# Lab notebook: a nanobody against UPF0122 protein MPN_424

The target is UPF0122 protein MPN_424 from Mycoplasmoides pneumoniae; the chain modelled may be one domain of it. The binder is a nanobody of 112 residues. Both are numbered sequentially along the chains shown, so binder numbers do not follow an antibody scheme.

Target sequence: MNQTKLNQRLKQQQLFDIYGELLTKRQACYFNEYINLDLSMQEIADKYQVKKSSIHQHIKTCNLIFNRFEAKLQLFKKQQLRLKLYEKITDPQLREQLIKLR

Starting binder sequence: EVQLVESGGGLVQAGGSLRLSCVASGIIYSDDRMAWYRQPPGNERDWVATIRGDRTYYADSVKGRFTVSRDNAKNTLYLQMNSLEPEDTATYYCWDRNRQIWGQGTLVTVSS

Predicted structure:
């Protein structure tokens, strides 16, 4: 299966869009290659000449950071609610402008 | 309402080429994140390529053979697929990351 895996990947991309600037440059680099460029953890490890376990730990730490900030700020939850409300807007130009604000 | 409609799929011989289009009924800004995914028969939907502004990104399995591009005046995302192989057989979907919507898909079949 993997509808759950795809959904988790898409959520991680959204969390990275929202909270990615809170990561160090190294964390953001690894996470981007993992979640946006679809490299395996082994491929990233080989590219940067580090152990796979180091990449795994960096990705885990990034997800913990996202979870901590989302628990306090709920920016992802609020974005999902706004997108649902925007479905009810009949003026398409206004709807698109609101989507761009995030 | 924004809708994404893929077209350009079909039957093609191995080694051949196809160009897929994804037409959006809304406005596509150059900084919008658009992507192509594909779902081989009986398998999960996999990432193929992403475009964000002027930057493009590709899965290893398609690098050098596929090119993603966009024409903002036509609200259209393209996937140029060259040197097609039977393992490229799949339904291809476009994905709008900002609006979190999928297209309906277009089937590509590559025969040996």
């Amino acid at each position: 299966m993997n509808q759950t895996k795809l959904n988790q990947r898409l959520k991680q991309q959204q969390l990275f869009d929202i909270y990615g600037e809170l990561l160090t440059k190294r964390q953001a680099c690894y996470f981007n290659e993992y979640i946006n460029l679809d490299l395996s953890m082994q491929e990233i490890a080989d590219k940067y000449q580090v152990k796979k376990s180091s990449i795994h730990q960096h990705i885990k730490t990034c997800n913990l950071i996202f979870n901590r900030f989302e628990a306090k700020l709920q920016l992802f939850k609020k974005q999902q609610l706004r997108l649902k409300l925007y479905e009810k807007i009949t003026d398409p130009q206004l709807r698109e402008q609101l989507i761009k604000l995030r | 309402e924004v809708q994404l409609v893929e077209s350009g799929g079909g039957l093609v011989q191995a080694g051949g080429s196809l160009r897929l289009s994804c037409v959006a009924s809304g406005i596509i800004y150059s900084d919008d994140r658009m992507a192509w995914y594909r779902q081989p028969p009986g398998n999960e939907r996999d990432w193929v390529a992403t475009i964000r502004g002027d930057r493009t990104y590709y899965a290893d399995s398609v690098k050098g053979r596929f090119t993603v591009s966009r024409d903002n005046a036509k609200n259209t995302l393209y996937l140029q697929m060259n040197s097609l192989e039977p393992e490229d057989t799949a339904t291809y979907y476009c994905w709008d990351r900002n609006r979190q919507i999928w297209g309906q898909g277009t089937l590509v079949t590559v025969s040996s």

Every pose and every change in binding below is computed by a model; none has been measured in the lab.

In the starting pose, the binder lies across helical parts of the target. Its CDR3 does much of the work. W95 packs on the target's L10. R97 reaches a polar patch: its side chain forms a salt bridge with D17 and hydrogen bonds to N36 and the backbone of Q13, while its own backbone bonds to Q14. R99 pairs with E96 and packs on I99, and Q100 packs on Q14 and L83 and bonds to Q80. In CDR1, Y29 packs on K100, D32 forms a salt bridge with K100, and R33 forms one with D17. Framework residues Y37, R45 and W102 cover L6, and W102 also reaches L10. Y57 in CDR2 packs on L37. This design is the first reference.

## Y29E and R99E

This mutant carries two replacements. Y29, in CDR1, packs on K100 of the target; R99, in CDR3, pairs with E96 and packs on I99. Both become glutamate.

Binding of the binder after Y29E and R99E is predicted to be far worse than that of the reference, which stays in place. The model settles on no trustworthy pose, so new contacts cannot be read. A likely contributor is R99E, which would set an acid against the acidic E96, but the two replacements are not separated here.

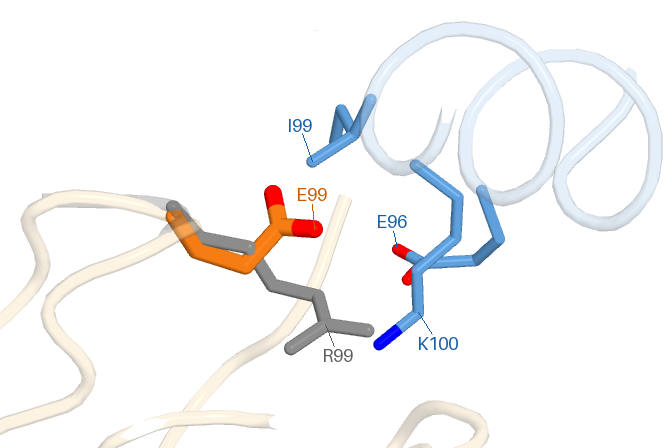
Close-up of R99E laid onto the earlier pose, with the old side chain gray, the new one orange, and target residues E96, I99 and K100 blue. The close-ups each come from a single predicted structure, whose polar contacts are dashed; the description keeps to bonds found in a majority of the models.

## R97L

R97 sits in CDR3 and holds the polar patch: D17 by charge, N36 and the backbone of Q13 by hydrogen bonds, with packing on Q13 as well. Leucine replaces it.

Summary for R97L: a large predicted setback, and the reference is unchanged. No reliable pose emerges. Leucine has neither the charge to pair with D17 nor a side chain able to hydrogen bond, which probably leaves this patch unsatisfied.

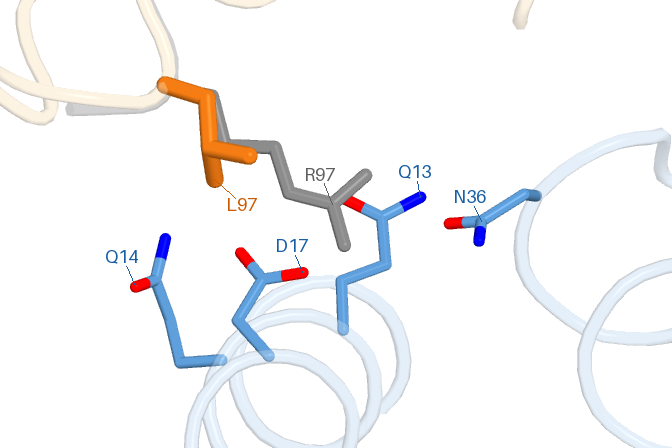
Close-up of R97L laid onto the earlier pose, with target residues Q13, Q14, D17 and N36.

## D32Y

D32, in CDR1, forms a salt bridge with the target's K100. The replacement is tyrosine, which is larger, aromatic and uncharged.

D32Y within the binding region of the binder strongly disfavors binding to the target, by prediction. The reference stays. The mutant's contacts are too uncertain to interpret, but the loss of a negative charge opposite K100 is a plausible cause.

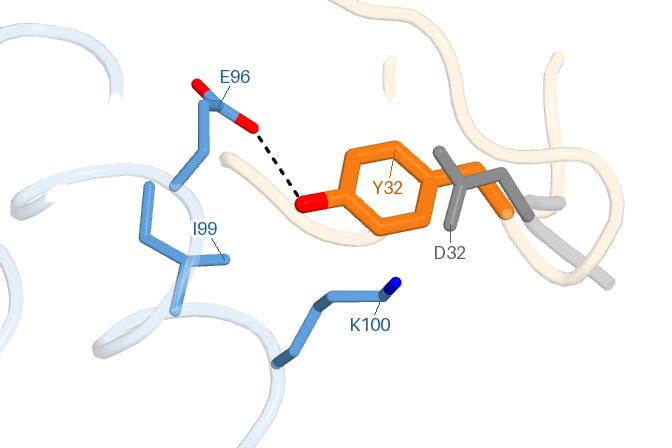
Close-up of D32Y, with target residues E96, I99 and K100.

## T50D

T50 lies in CDR2 and makes no steady contact with the target. Aspartate replaces it, adding a negative charge.

The verdict on T50D is improved binding, as predicted, and this mutant becomes the reference. D50 only grazes N36. The pose shifts: E44 now packs on M1 and bonds to its backbone, while Y37 loses its packing on L6 and the R97 backbone loses its bond to Q14. D60 also moves away from the like-charged E43. The gain may come from this resettling, since D50 itself touches so little.

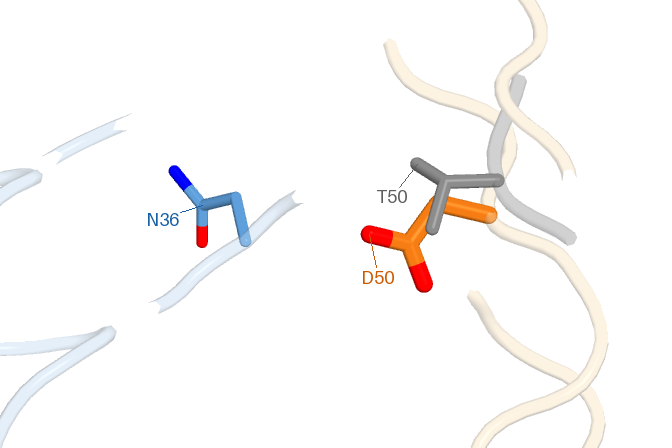
Close-up of T50D, with target residue N36.

## W95V

W95, in CDR3, lays its broad aromatic ring against the target's L10. Valine is also hydrophobic, but much smaller.

If you make W95V in this binder, predicted binding to the target goes down sharply. The T50D design remains the reference. No dependable pose is available for the mutant. Valine probably offers too little surface to cover L10 as tryptophan does.

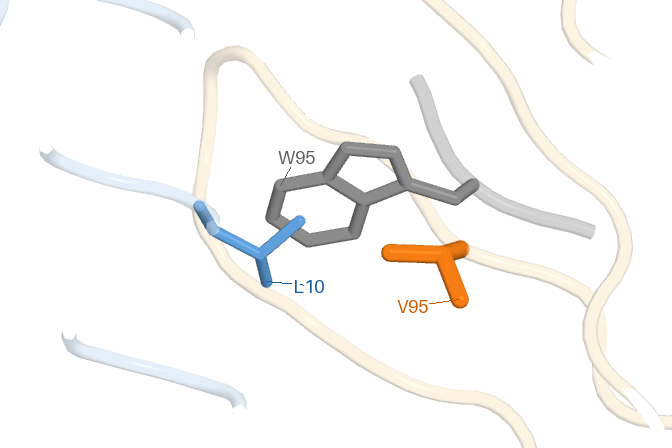
Close-up of W95V, with target residue L10.

## Y29S

In the current reference, Y29 of CDR1 has moved off K100 and only brushes E96. Serine replaces it, removing the aromatic ring.

Binding of the binder after Y29S is predicted to be about on par with that of the reference, which is kept. S29 lightly touches K100. The pose shifts, with Y37 again packing on L6 and bonding to R9, though D60 returns to the neighborhood of E43. Y29 had little contact to lose, which fits the flat result.

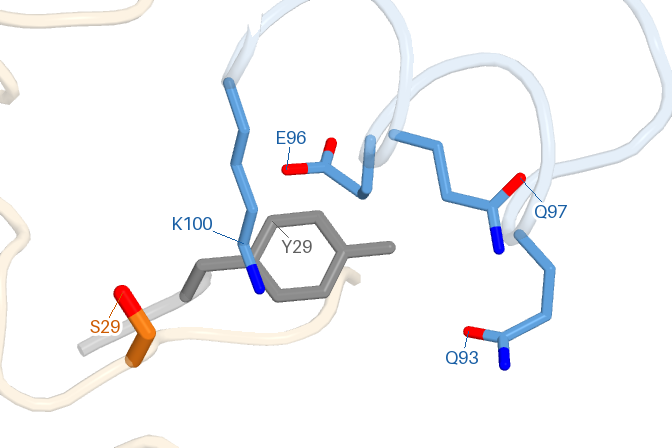
Close-up of Y29S, with target residues Q93, E96, Q97 and K100.

## D32I

D32 makes no steady target contact in the current reference; its earlier salt bridge with K100 is absent. The replacement is isoleucine, which is hydrophobic and uncharged.

Summary for D32I: a large setback in the prediction. The reference does not change. The model gives no confident placement for I32, and the reference contacts alone do not explain so large a loss. As with D32Y, a negative charge disappears from CDR1, so a longer-range attraction to the basic K100 may matter.

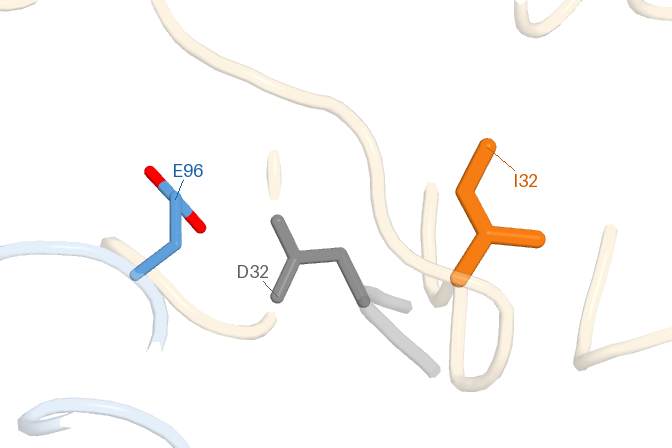
Close-up of D32I, with target residue E96.

## S30D

S30, also in CDR1, has no steady contact with the target. Aspartate replaces this small polar residue, adding negative charge beside D31 and D32.

S30D within the binding region of the binder favors binding to the target, according to the prediction. This mutant, which also carries T50D, becomes the reference. D30 still touches nothing steadily. Elsewhere, Y37 packs on L6, the R97 backbone bonds to Q14 again, and Q100 gains a hydrogen bond to Q14. The added charge may help at a distance, near K100, but no direct contact shows it.

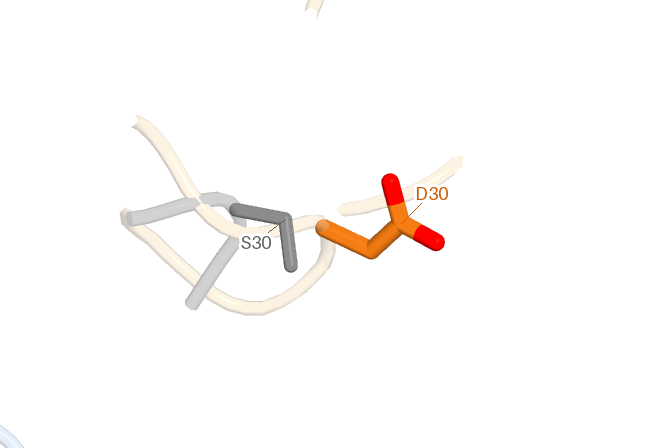
Close-up of S30D, with no target residue close enough to be drawn.

## D50T

This replacement returns position 50, in CDR2, to its original threonine while keeping D30. D50 barely reaches N36 in the reference.

The verdict on D50T is strongly reduced binding, again a prediction, so D50 stays in the reference. T50 grazes N36 just as D50 does, and the listed contacts do not explain the drop. What clearly changes is the charge: the result agrees with T50D in favoring an acid here.

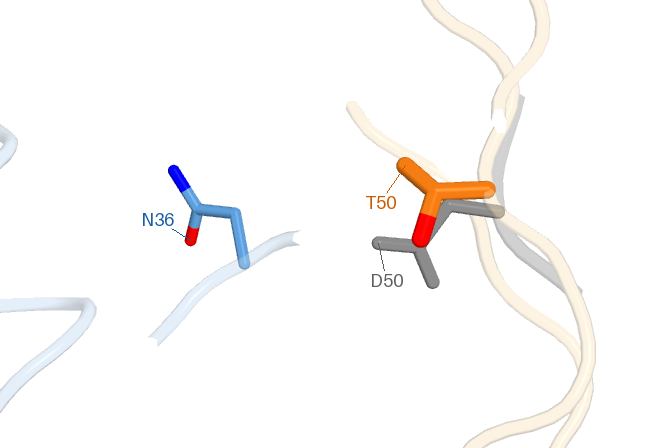
Close-up of D50T, with target residue N36.

## Y29S and D50T

Two replacements are combined. Y29 has only a glancing contact with E96, and D50 one with N36; they become serine and threonine.

If you make Y29S and D50T in this binder, binding to the target is expected to go down. The reference holds. S29 forms a hydrogen bond with K100, but T50 has no steady contact and R33 loses its salt bridge with D17. D50T is the likelier source of the loss, since it was harmful alone and Y29S was neutral alone in the earlier reference.

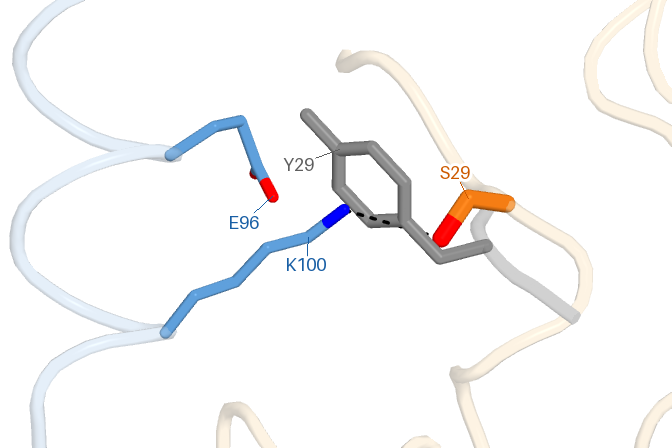
Close-up of Y29S, with target residues E96 and K100.

## N98L

N98, in CDR3 between R97 and R99, only skims L83 and R102. Leucine replaces its polar side chain with a hydrophobic one.

Binding of the binder after N98L is predicted to be better than that of the reference, and this mutant takes its place. L98 packs on I99 and R102, and D32 regains its salt bridge with K100. Hydrophobic contact with I99 is a reasonable explanation for the gain.

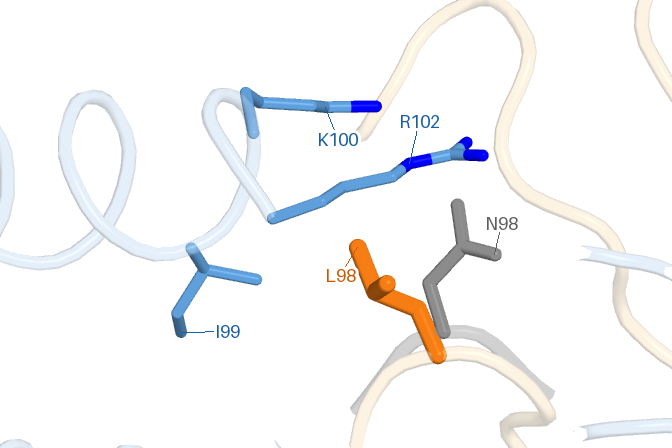
Close-up of N98L, with target residues I99, K100 and R102.

## R33L and R97S

R33, in CDR1, now only touches N36 lightly. R97 still holds D17, N36, Q13 and Q14. They become leucine and serine.

Summary for R33L and R97S: a large predicted setback, leaving the N98L design as the reference. The binder adopts a different pose, in which L33 packs on L6 and L10 while S97 merely brushes L10. The loss of R97's charge and reach is the likely reason, in line with R97L; the share due to R33L remains unknown.

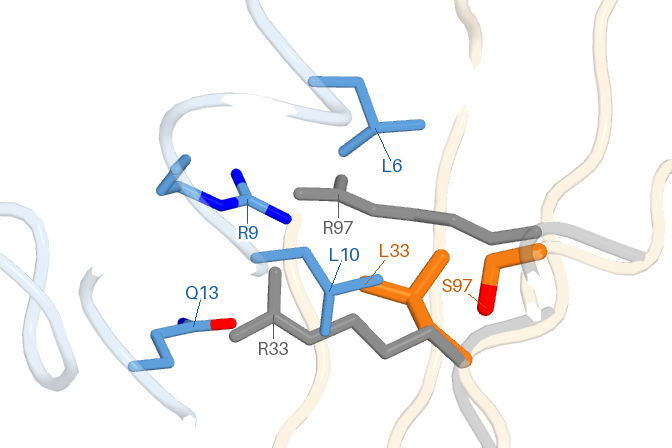
Close-up of R97S and R33L, with the old binder laid onto the new pose and target residues L6, R9, L10 and Q13.

## R99G

R99 in CDR3 forms a salt bridge with E96 and packs on I99. Glycine removes the whole side chain.

R99G within the binding region of the binder disfavors binding to the target, the model predicts. The reference is retained. G99 has only slight contact with L83 and I99, and new packing of V2 on R95 does not make up the difference. Losing the positive charge opposite E96 probably accounts for much of the decline.

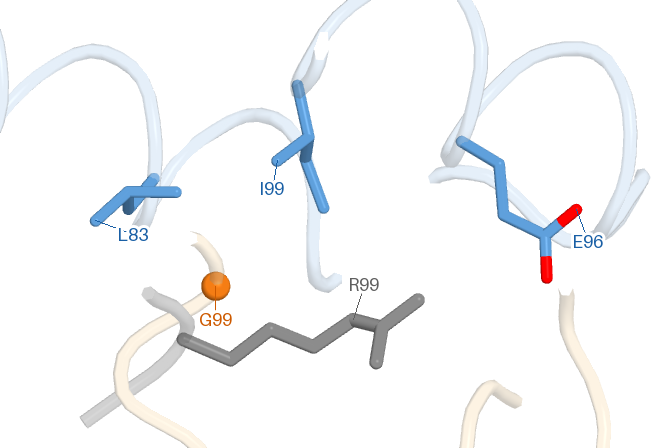
Close-up of R99G, with target residues L83, E96 and I99.

## I27K and Q100L

I27, near CDR1's start, brushes E96. Q100, in CDR3, bonds to Q14, Q79 and Q80 and packs on Q14 and L83. The replacements are lysine and leucine.

The verdict on I27K and Q100L is reduced binding, by prediction, and the reference stands. K27 finds no steady partner. L100 packs on Q14, F76 and Q80 but cannot hydrogen bond through its side chain, a likely cost among so many glutamines. D31 and D32 also switch from K100 to R102. The two replacements are not tested apart.

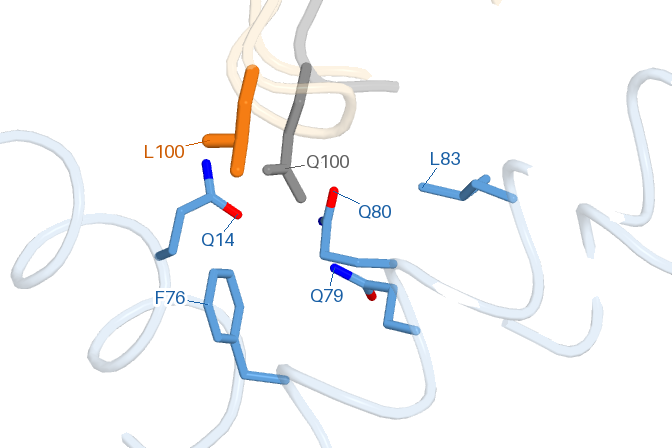
Close-up of Q100L, with target residues Q14, F76, Q79, Q80 and L83.

## D31L and D50T

D31, in CDR1, forms a salt bridge with K100 in the current reference; D50 grazes N36. Leucine and threonine replace them.

If you make D31L and D50T in this binder, predicted binding to the target goes down by a large margin. The reference is unchanged. Neither new residue has a steady contact. The pose shifts, D32 loses K100, and L98 loses I99. D50T was already harmful alone, so the effect of D31L cannot be judged from this pair.

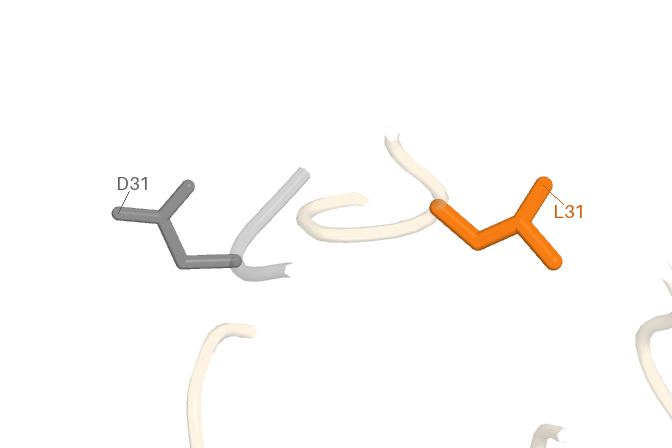
Close-up of D31L, with the old binder laid onto the new pose and no target residue close enough to be drawn.

## D31M and L98I

D31 pairs with K100, while L98 packs on I99 and R102. Methionine replaces the first, and isoleucine the second, a hydrophobic residue of similar size.

Binding of the binder after D31M and L98I is predicted to be better than that of the reference, and this mutant replaces it. M31 has no steady contact, and I98 keeps R102 but loses I99. D32 and Y29 also leave K100. In return, I28 packs on Q93 and E96, and D30's backbone bonds to E96. These new CDR1 contacts may outweigh the losses; neither replacement can be credited alone.

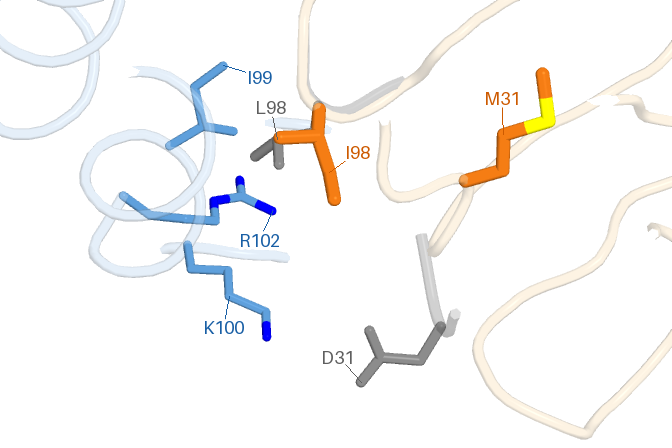
Close-up of L98I and D31M, with target residues I99, K100 and R102.

## The final design

The best design overall is this last mutant, carrying S30D, D31M, T50D and N98I relative to the start. Its predicted binding is far better than the starting design's.

Final binder sequence: EVQLVESGGGLVQAGGSLRLSCVASGIIYDMDRMAWYRQPPGNERDWVADIRGDRTYYADSVKGRFTVSRDNAKNTLYLQMNSLEPEDTATYYCWDRIRQIWGQGTLVTVSS

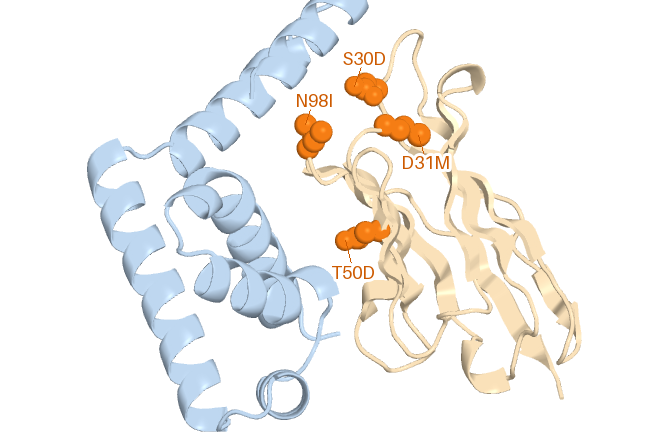
The whole final complex, with the target pale blue, the binder pale orange, and side chains that differ from the start shown as orange spheres.

## What this target wants from a binder

The predictions favor a CDR3 that combines aromatic, charged and polar side chains. Position 95 needs a broad aromatic for L10; valine fails there. Position 97 needs arginine's charge and hydrogen bonding for D17, N36 and Q13. Position 99 favors a positive charge facing E96: glycine weakens binding, and glutamate fared badly alongside Y29E. Position 100 appears to suit glutamine, facing Q14, Q79 and Q80, though leucine was tried only with I27K. Position 98 accepts a hydrophobic residue near I99 and R102; leucine helped alone, isoleucine only as part of a pair.

In CDR1, keep the acid at 32, even though its salt bridge with K100 comes and goes. An acid at 30 also helps. Position 31 is less clear: methionine appears in a winning pair, leucine in a losing one. Tyrosine at 29 seems replaceable by serine. In CDR2, aspartate at 50 is favored over threonine, for reasons the contacts do not settle.

Around these positions, the framework supplies a hydrophobic base, with Y37, R45 and W102 on L6, and W47 joining Y57 of CDR2 on L37. The main things to avoid are stripping charge from 97 or 99, shrinking W95, and removing the acids at 32 or 50.